The binder covers a patch of a KaiC-like domain-containing protein from a Desulfurococcaceae archaeon, where a largely hydrophobic helical face lies beside several strands and their loops. The strands mix greasy side chains with charged ones, and the loops are mostly polar. The binder is a nanobody of 114 residues. Every structure and outcome here is a computed prediction, and nothing has been measured in an assay.

Target sequence: MRVISDLRELMEVVYGRDVVLVVISRTGVPEARVLQKTLRRIEEKSRGLVTTVMFLSEELKNDTVTISLFFKGVEVVRQDGIFGNEKKDYEALKWTISSVLNSRGVETPF

Starting nanobody sequence: QVQLVESGGGLVQVGGSLRLSCVVSGSSFQFYTVGWYRQAPGKRREMVADINLLGQPNYAGSVKGRFTISRDNAKKTSYLQMNNVKPEDTGVYYCRLYRAGDYWGQGTQVTVSS

Residues are numbered sequentially along each chain, not by an antibody scheme. At the start, the binder's CDR1 loop sets F31 among target L7, F55, S57, E59 and L60. In CDR2, binder L53 and L54 lie against hydrophobic side chains, D50 forms a salt bridge with target R78, and Q56 hydrogen-bonds to target Y15 and the backbone of G73 and E75. Each mutant is built on the current lead, the best design so far, and compared with it.

Is the F31W, Y98F mutant predicted to bind less well than the current lead? Yes, less well. Binder F31 fills a site around target F55 and L60, while Y98, in CDR3, only grazes target R78. With a bulkier ring at 31 and no hydroxyl at 98, the model cannot place the binder with confidence. Tryptophan may crowd the site, but the two replacements cannot be judged separately.

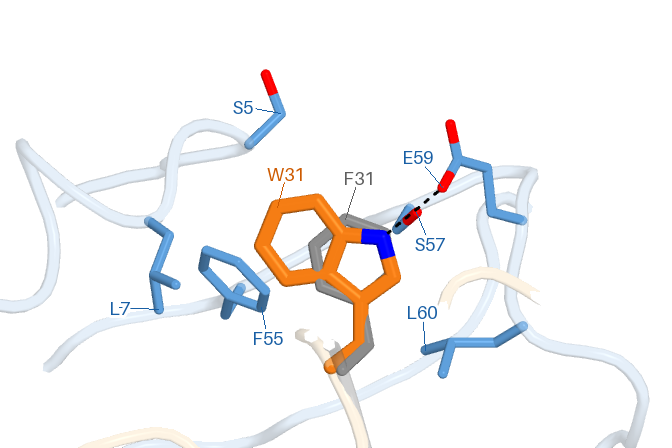
F31W beside target L7, F55, S57, E59 and L60, with the old side chain in gray, the new one in orange and target residues in blue. The close-ups each come from a single predicted structure, whose polar contacts are dashed; some don't hold up in repeat predictions, and the text doesn't count them.

Does L54A look like a gain or a loss for predicted binding? Seemingly a large loss. In the current lead, this CDR2 leucine nestles against target M11 and V14 on the helix and F70 on a strand. Alanine leaves only a methyl group, and no reliable binding arrangement emerges. The leucine probably anchors the loop by burying hydrophobic surface that alanine cannot reach.

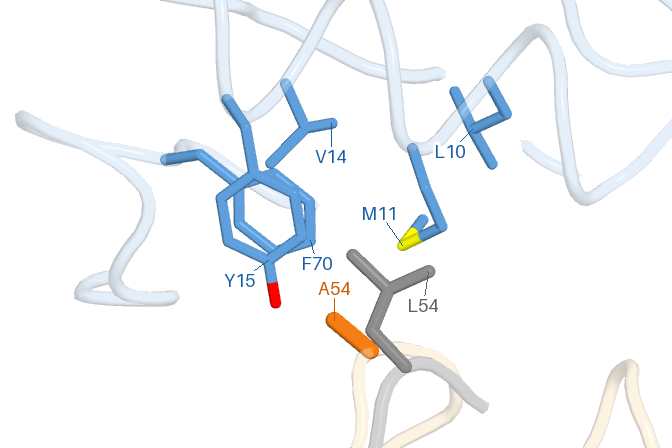
L54A with target L10, M11, V14, Y15 and F70.

What do T33Y and R99M together do to predicted affinity? They raise it. Binder T33 in CDR1 hardly reaches target R78, and R99 in CDR3 merely brushes target N62. The new tyrosine hydrogen-bonds to target S68 and E75 and lies against E75 and R78. The methionine rests on target T66 and R78, and its backbone hydrogen-bonds to T66.

Two marginal positions now engage the strands, and removing a positive charge near the target's arginine may also help. The credit belongs to the pair, and both replacements enter the current lead.

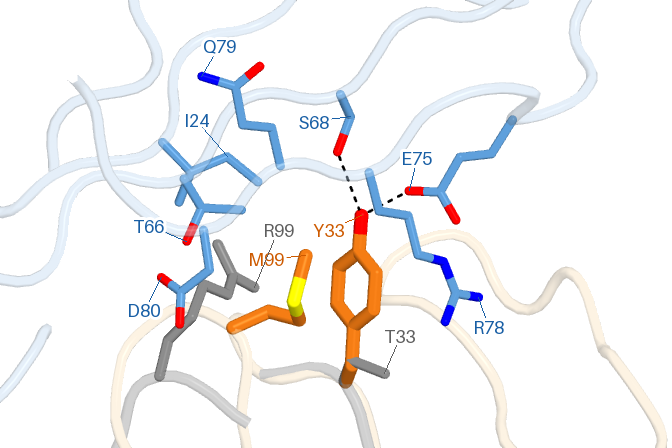
T33Y and R99M with target T66, S68, E75 and R78.

Is Q30V a neutral change for modelled binding? No, it is beneficial. This CDR1 position touches target L7 before and after, and binder L53 gains contact with target F55. A compact hydrophobic valine plausibly suits a leucine neighbor better than a flexible, polar glutamine does. V30 is carried forward.

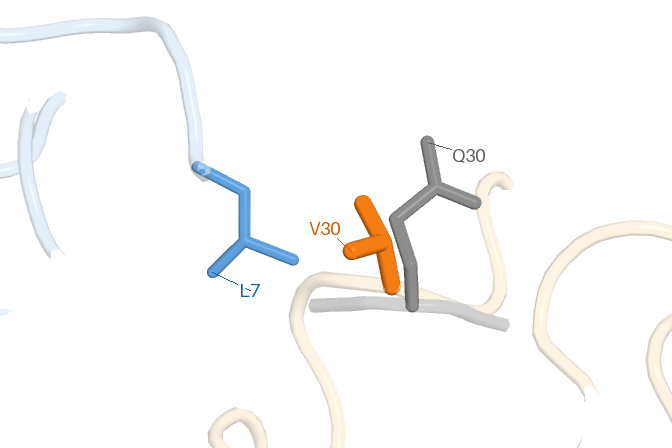
Q30V next to target L7.

Would G26D be expected to make the binder hold the target any differently? Yes, more strongly. The CDR1 glycine has no lasting contact, whereas aspartate forms a salt bridge with K61 in a target loop. Nearby, binder S28 trades a hydrogen bond to target E59 for contact with L60. Pairing with the lysine is the likeliest source of the gain, and D26 joins the current lead.

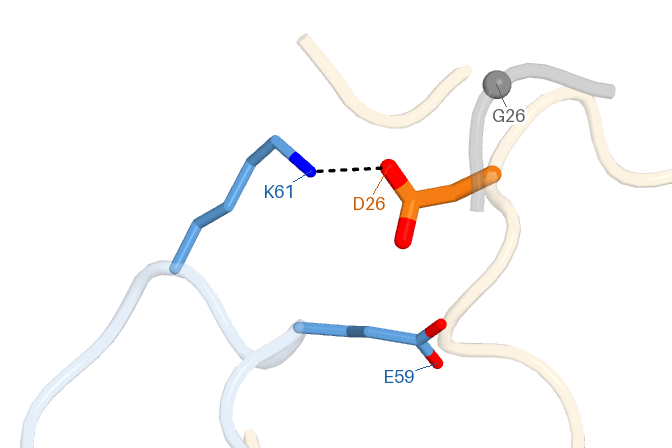
G26D with target E59 and K61.

Will D50N let the binder engage the target more strongly in the model? No, far less strongly. Asparagine is about the size of aspartate and still hydrogen-bonds to target R78, but the salt bridge from CDR2 is gone. Because shape changes so little, the result suggests that the negative charge itself matters opposite this arginine.

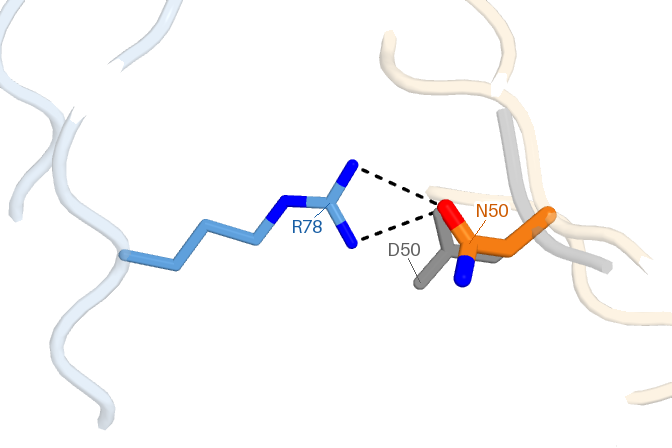
D50N facing target R78.

Is the F31V, N52H mutant predicted to bind less well than the current lead? Yes, much less well. Valine only skims target F55, S57 and L60, where the phenylalanine sits snugly. In CDR2, histidine presses against target F70 and E75, which the asparagine scarcely touches. Binder D26 also loses its salt bridge, and V30 leaves target L7. An underfilled site at 31 is a reasonable explanation, though the histidine may contribute.

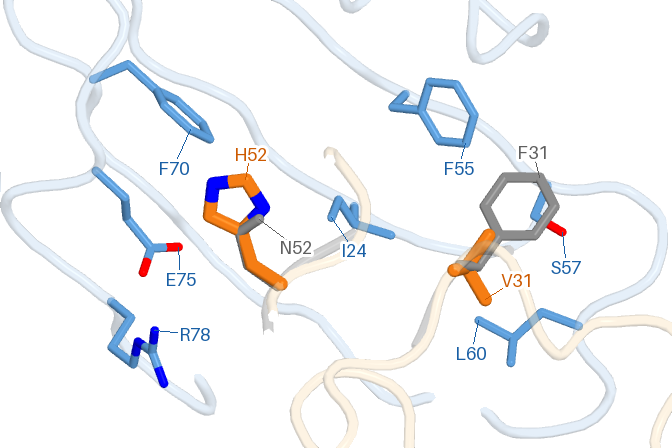
F31V and N52H with target F55, S57, L60, F70 and E75.

Would you call Y33F a gain or a loss for computed binding? Seemingly a loss. The ring still lies against target E75 and R78, but without its hydroxyl it cannot hydrogen-bond to S68 and E75. Binder N52 picks up a bond to target E75, evidently too little to compensate. This single replacement indicates that the tyrosine's polar tip adds something beyond the ring.

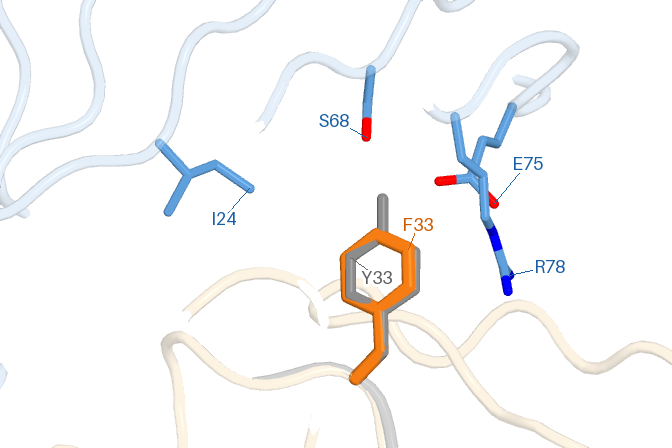
Y33F with target S68, E75 and R78.

What does combining F31Y with Y33H do to predicted affinity? It reduces it sharply. Tyrosine at 31 keeps the phenylalanine's partners and adds target E59. Histidine at 33 retains target R78 but loses the bonds to S68 and E75, and binder M99 slips off R78. The lost bonds echo Y33F, suggesting that the shorter ring falls short of these partners, but the hydroxyl at 31 could be costly too.

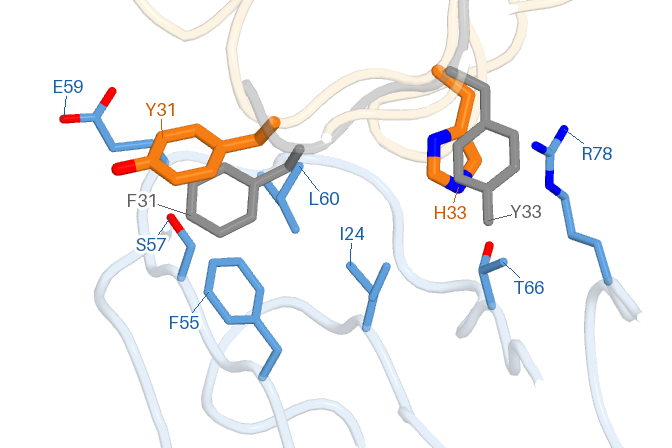
F31Y and Y33H with target F55, E59, L60 and R78.

Is the pair L54N and A100G neutral as far as modelled binding goes? No, it is highly detrimental. In the current lead, binder L54 lies among target L10, V14 and F70, while A100 in CDR3 touches target L60 and bonds through its backbone to N62. The mutant yields no trustworthy docked structure. A polar amide is a poor match for the greasy patch at 54, consistent with L54A, and glycine may loosen CDR3 as well.

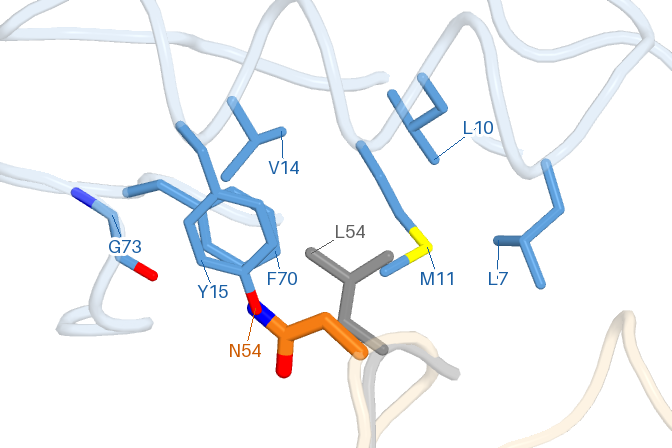
L54N, laid onto the earlier design's pose, with target L10, M11, V14 and F70.

Would L53F be expected to change how the binder holds the target? No, it binds about as well. The CDR2 leucine contacts target I24 and F55, and phenylalanine extends this to L10, S68 and F70. Elsewhere, binder S27 and S28 gain hydrogen bonds, while D26 loses its salt bridge and Y98 loses the hydrogen bond it makes to target R78 in the current lead. The ring seems to fit, with gains and losses cancelling, so L53 stays.

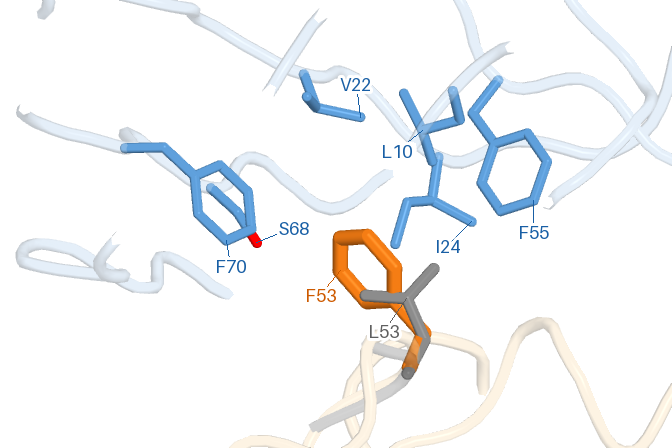
L53F with target L10, I24, F55, S68 and F70.

Will A100Y give stronger predicted engagement of the target? No, far weaker. Tyrosine keeps the alanine's contact with target L60 and its backbone bond to N62, and adds contact with I24 and a hydrogen bond to T66. However, binder S28 and Y32 both lose target L60, and V30 loses L7. The large ring may win its own contacts by pushing CDR1 out of place.

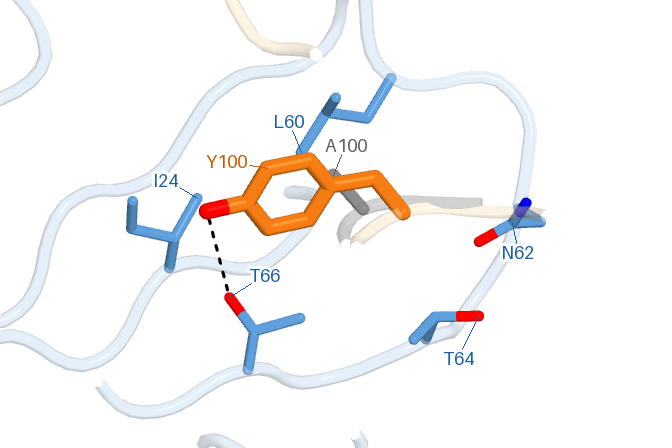
A100Y with target I24, L60, N62 and T66.

Does the S28Y mutant bind less well than the current lead in the model? Yes, far less well. The small CDR1 serine sits against target E59 and L60, whereas tyrosine keeps only E59. The D26 salt bridge and the bond from binder Y98 to target R78 also vanish. L53F loses those same bonds without a net cost, so the explanation may lie partly in a ring too big to sit close to the target loop.

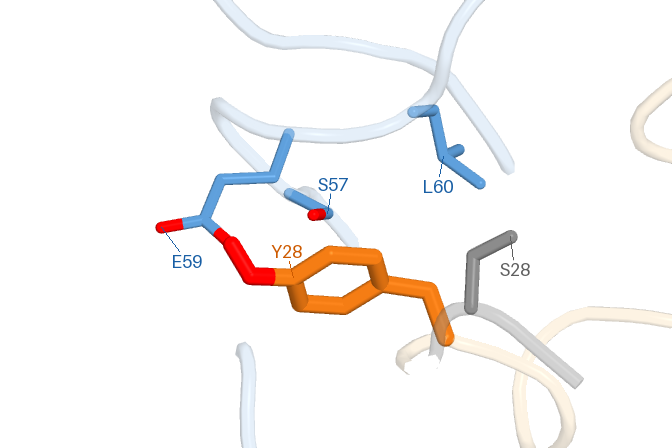
S28Y with target S57, E59 and L60.

Are F31Y and Y103S together a gain or a loss for predicted binding? Seemingly a heavy loss. Tyrosine at 31 again adds target E59, and serine at 103 gives up a faint CDR3 contact with target N62. As in the other F31Y mutant, binder S28 leaves target L60 and V30 leaves L7. That repetition hints that the extra hydroxyl shifts CDR1, although F31Y is never tested alone.

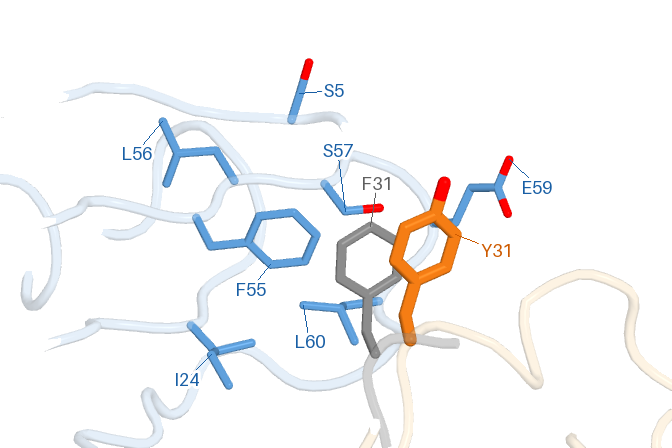
F31Y with target F55, S57, E59 and L60.

What does S28F do to computed affinity? It lowers it greatly. Like tyrosine, phenylalanine touches target E59 but loses the serine's contact with L60, and the same bonds from binder D26 and Y98 disappear. The two rings behave alike with or without a hydroxyl, which points to bulk as the problem.

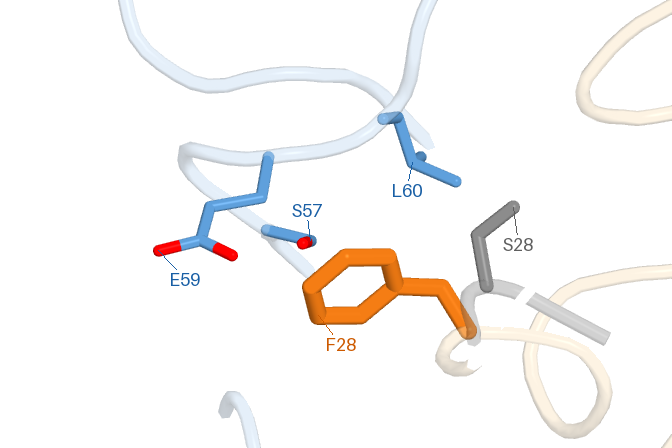
S28F with target S57, E59 and L60.

Is S27K with S28A a neutral change for predicted binding? No, it is beneficial. Binder S27 barely reaches target E59, while lysine lies against it, offering a complementary charge although no salt bridge is seen. Alanine keeps the serine's contacts with target E59 and L60, and binder F31 now also meets target I24 and L56.

Staying small at 28 agrees with the aromatic results and may let CDR1 settle closer, but neither replacement is isolated. Both pass into the current lead.

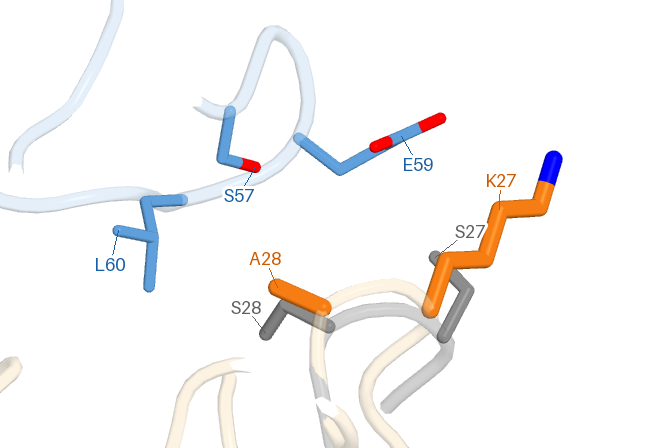
S27K and S28A with target S57, E59 and L60.

Would L54M and Y98L be expected to alter the binder's hold on the target? Yes, they weaken it. Methionine keeps the leucine's partners, target L10, V14 and F70, and adds M11 and Y15. Leucine at 98 cannot make the tyrosine's hydrogen bond to target R78 and only brushes R78 and D80. Binder A100 also loses target L60, and Y103 loses a hydrogen bond to N62. A looser CDR3 could explain the decline, so the effect of methionine alone remains open.

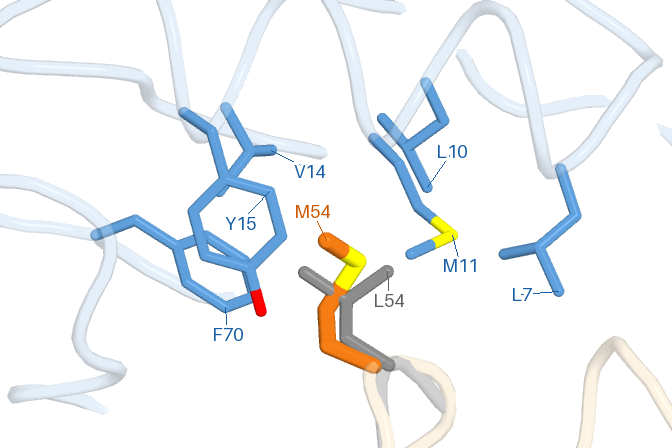
L54M with target L10, M11, V14, Y15 and F70.

Will G101D let the binder engage the target more strongly in the prediction? No, much less strongly. The CDR3 glycine lightly touches target N62 and T64, and aspartate sits more firmly against N62. Meanwhile, binder Y98 and M99 both lose target R78, and M99 loses its backbone bond to T66. Glycine may permit a loop shape, or a close approach, that a charged side chain disrupts.

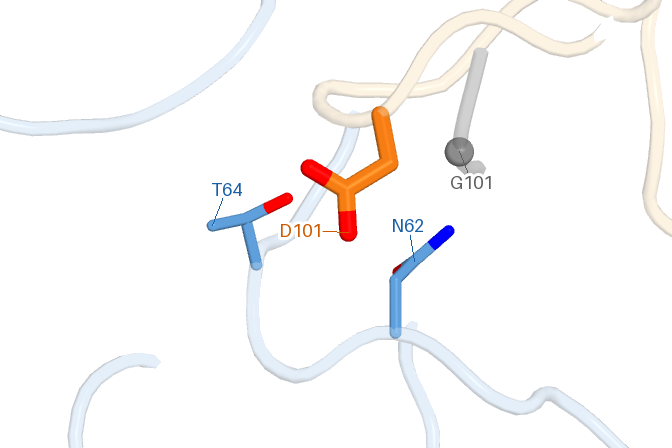
G101D with target N62 and T64.

Is the Y32I mutant predicted to bind less well than the current lead? Yes, by a wide margin. The CDR1 tyrosine rests against target L60, while isoleucine makes no stable contact with the target. Binder F31 loses target I24, and M99 again loses R78 and its backbone bond to T66. The flat ring probably both covers L60 and supports the neighboring loops in a way a shorter, branched side chain cannot.

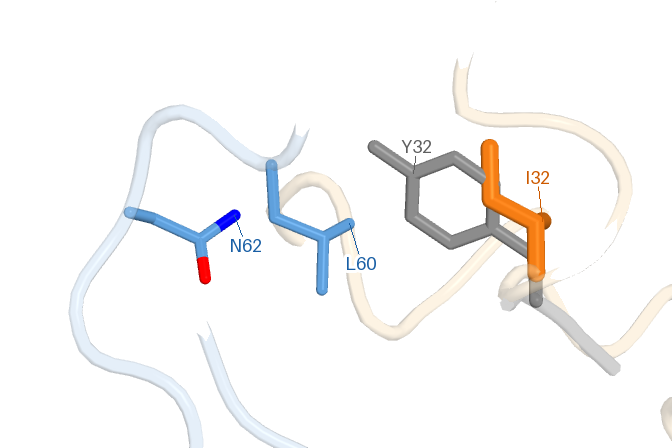
Y32I with target L60 and N62.

The best design overall carries G26D, S27K, S28A, Q30V, T33Y and R99M. It is predicted to bind far better than the starting nanobody, and its interface is modelled with confidence.

Final sequence: QVQLVESGGGLVQVGGSLRLSCVVSDKAFVFYYVGWYRQAPGKRREMVADINLLGQPNYAGSVKGRFTISRDNAKKTSYLQMNNVKPEDTGVYYCRLYMAGDYWGQGTQVTVSS

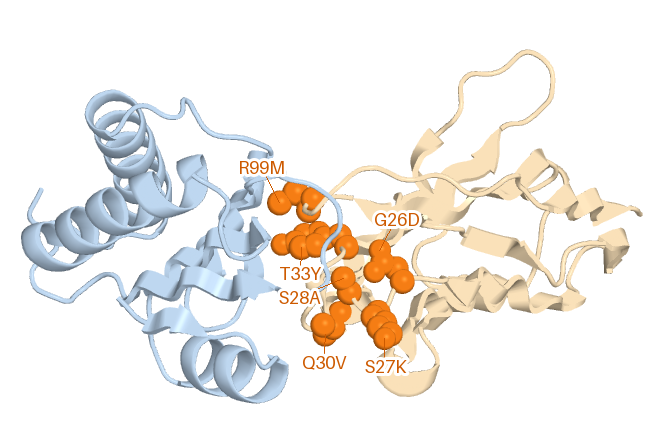
The whole final complex, with the target in pale blue, the binder in pale orange and side chains that differ from the start as orange spheres.

The predictions favor a binder that covers this target's hydrophobic surface with well-fitting side chains. That means leucine at binder 54 against target L10, V14 and F70, leucine or phenylalanine at 53 against I24 and F55, and valine at 30 against L7. Binder F31 and Y32 cover target L60, with F31 also reaching F55. Every mutant altering 31 fares worse, though each carries a second replacement.

Around that core, the models favor specific polar partners: a negative charge at binder 50 for target R78, an aspartate at 26 for target K61, and a tyrosine at 33 whose hydroxyl reaches target S68 and E75. The best design also keeps K27 beside target E59, M99 along T66 and R78, Y98 bonded to R78, and Q56 bonded to Y15 and the nearby backbone.

Close to the target's E59 to T64 loop, the predictions favor small residues at binder 28 and 100, and glycine at 101. They argue against rings at 28 or 100, aspartate at 101, a small or polar residue at 54, isoleucine at 32 and loss of the charge at 50. Extra contacts at one position are a poor guide when they come with the loss of contacts around it.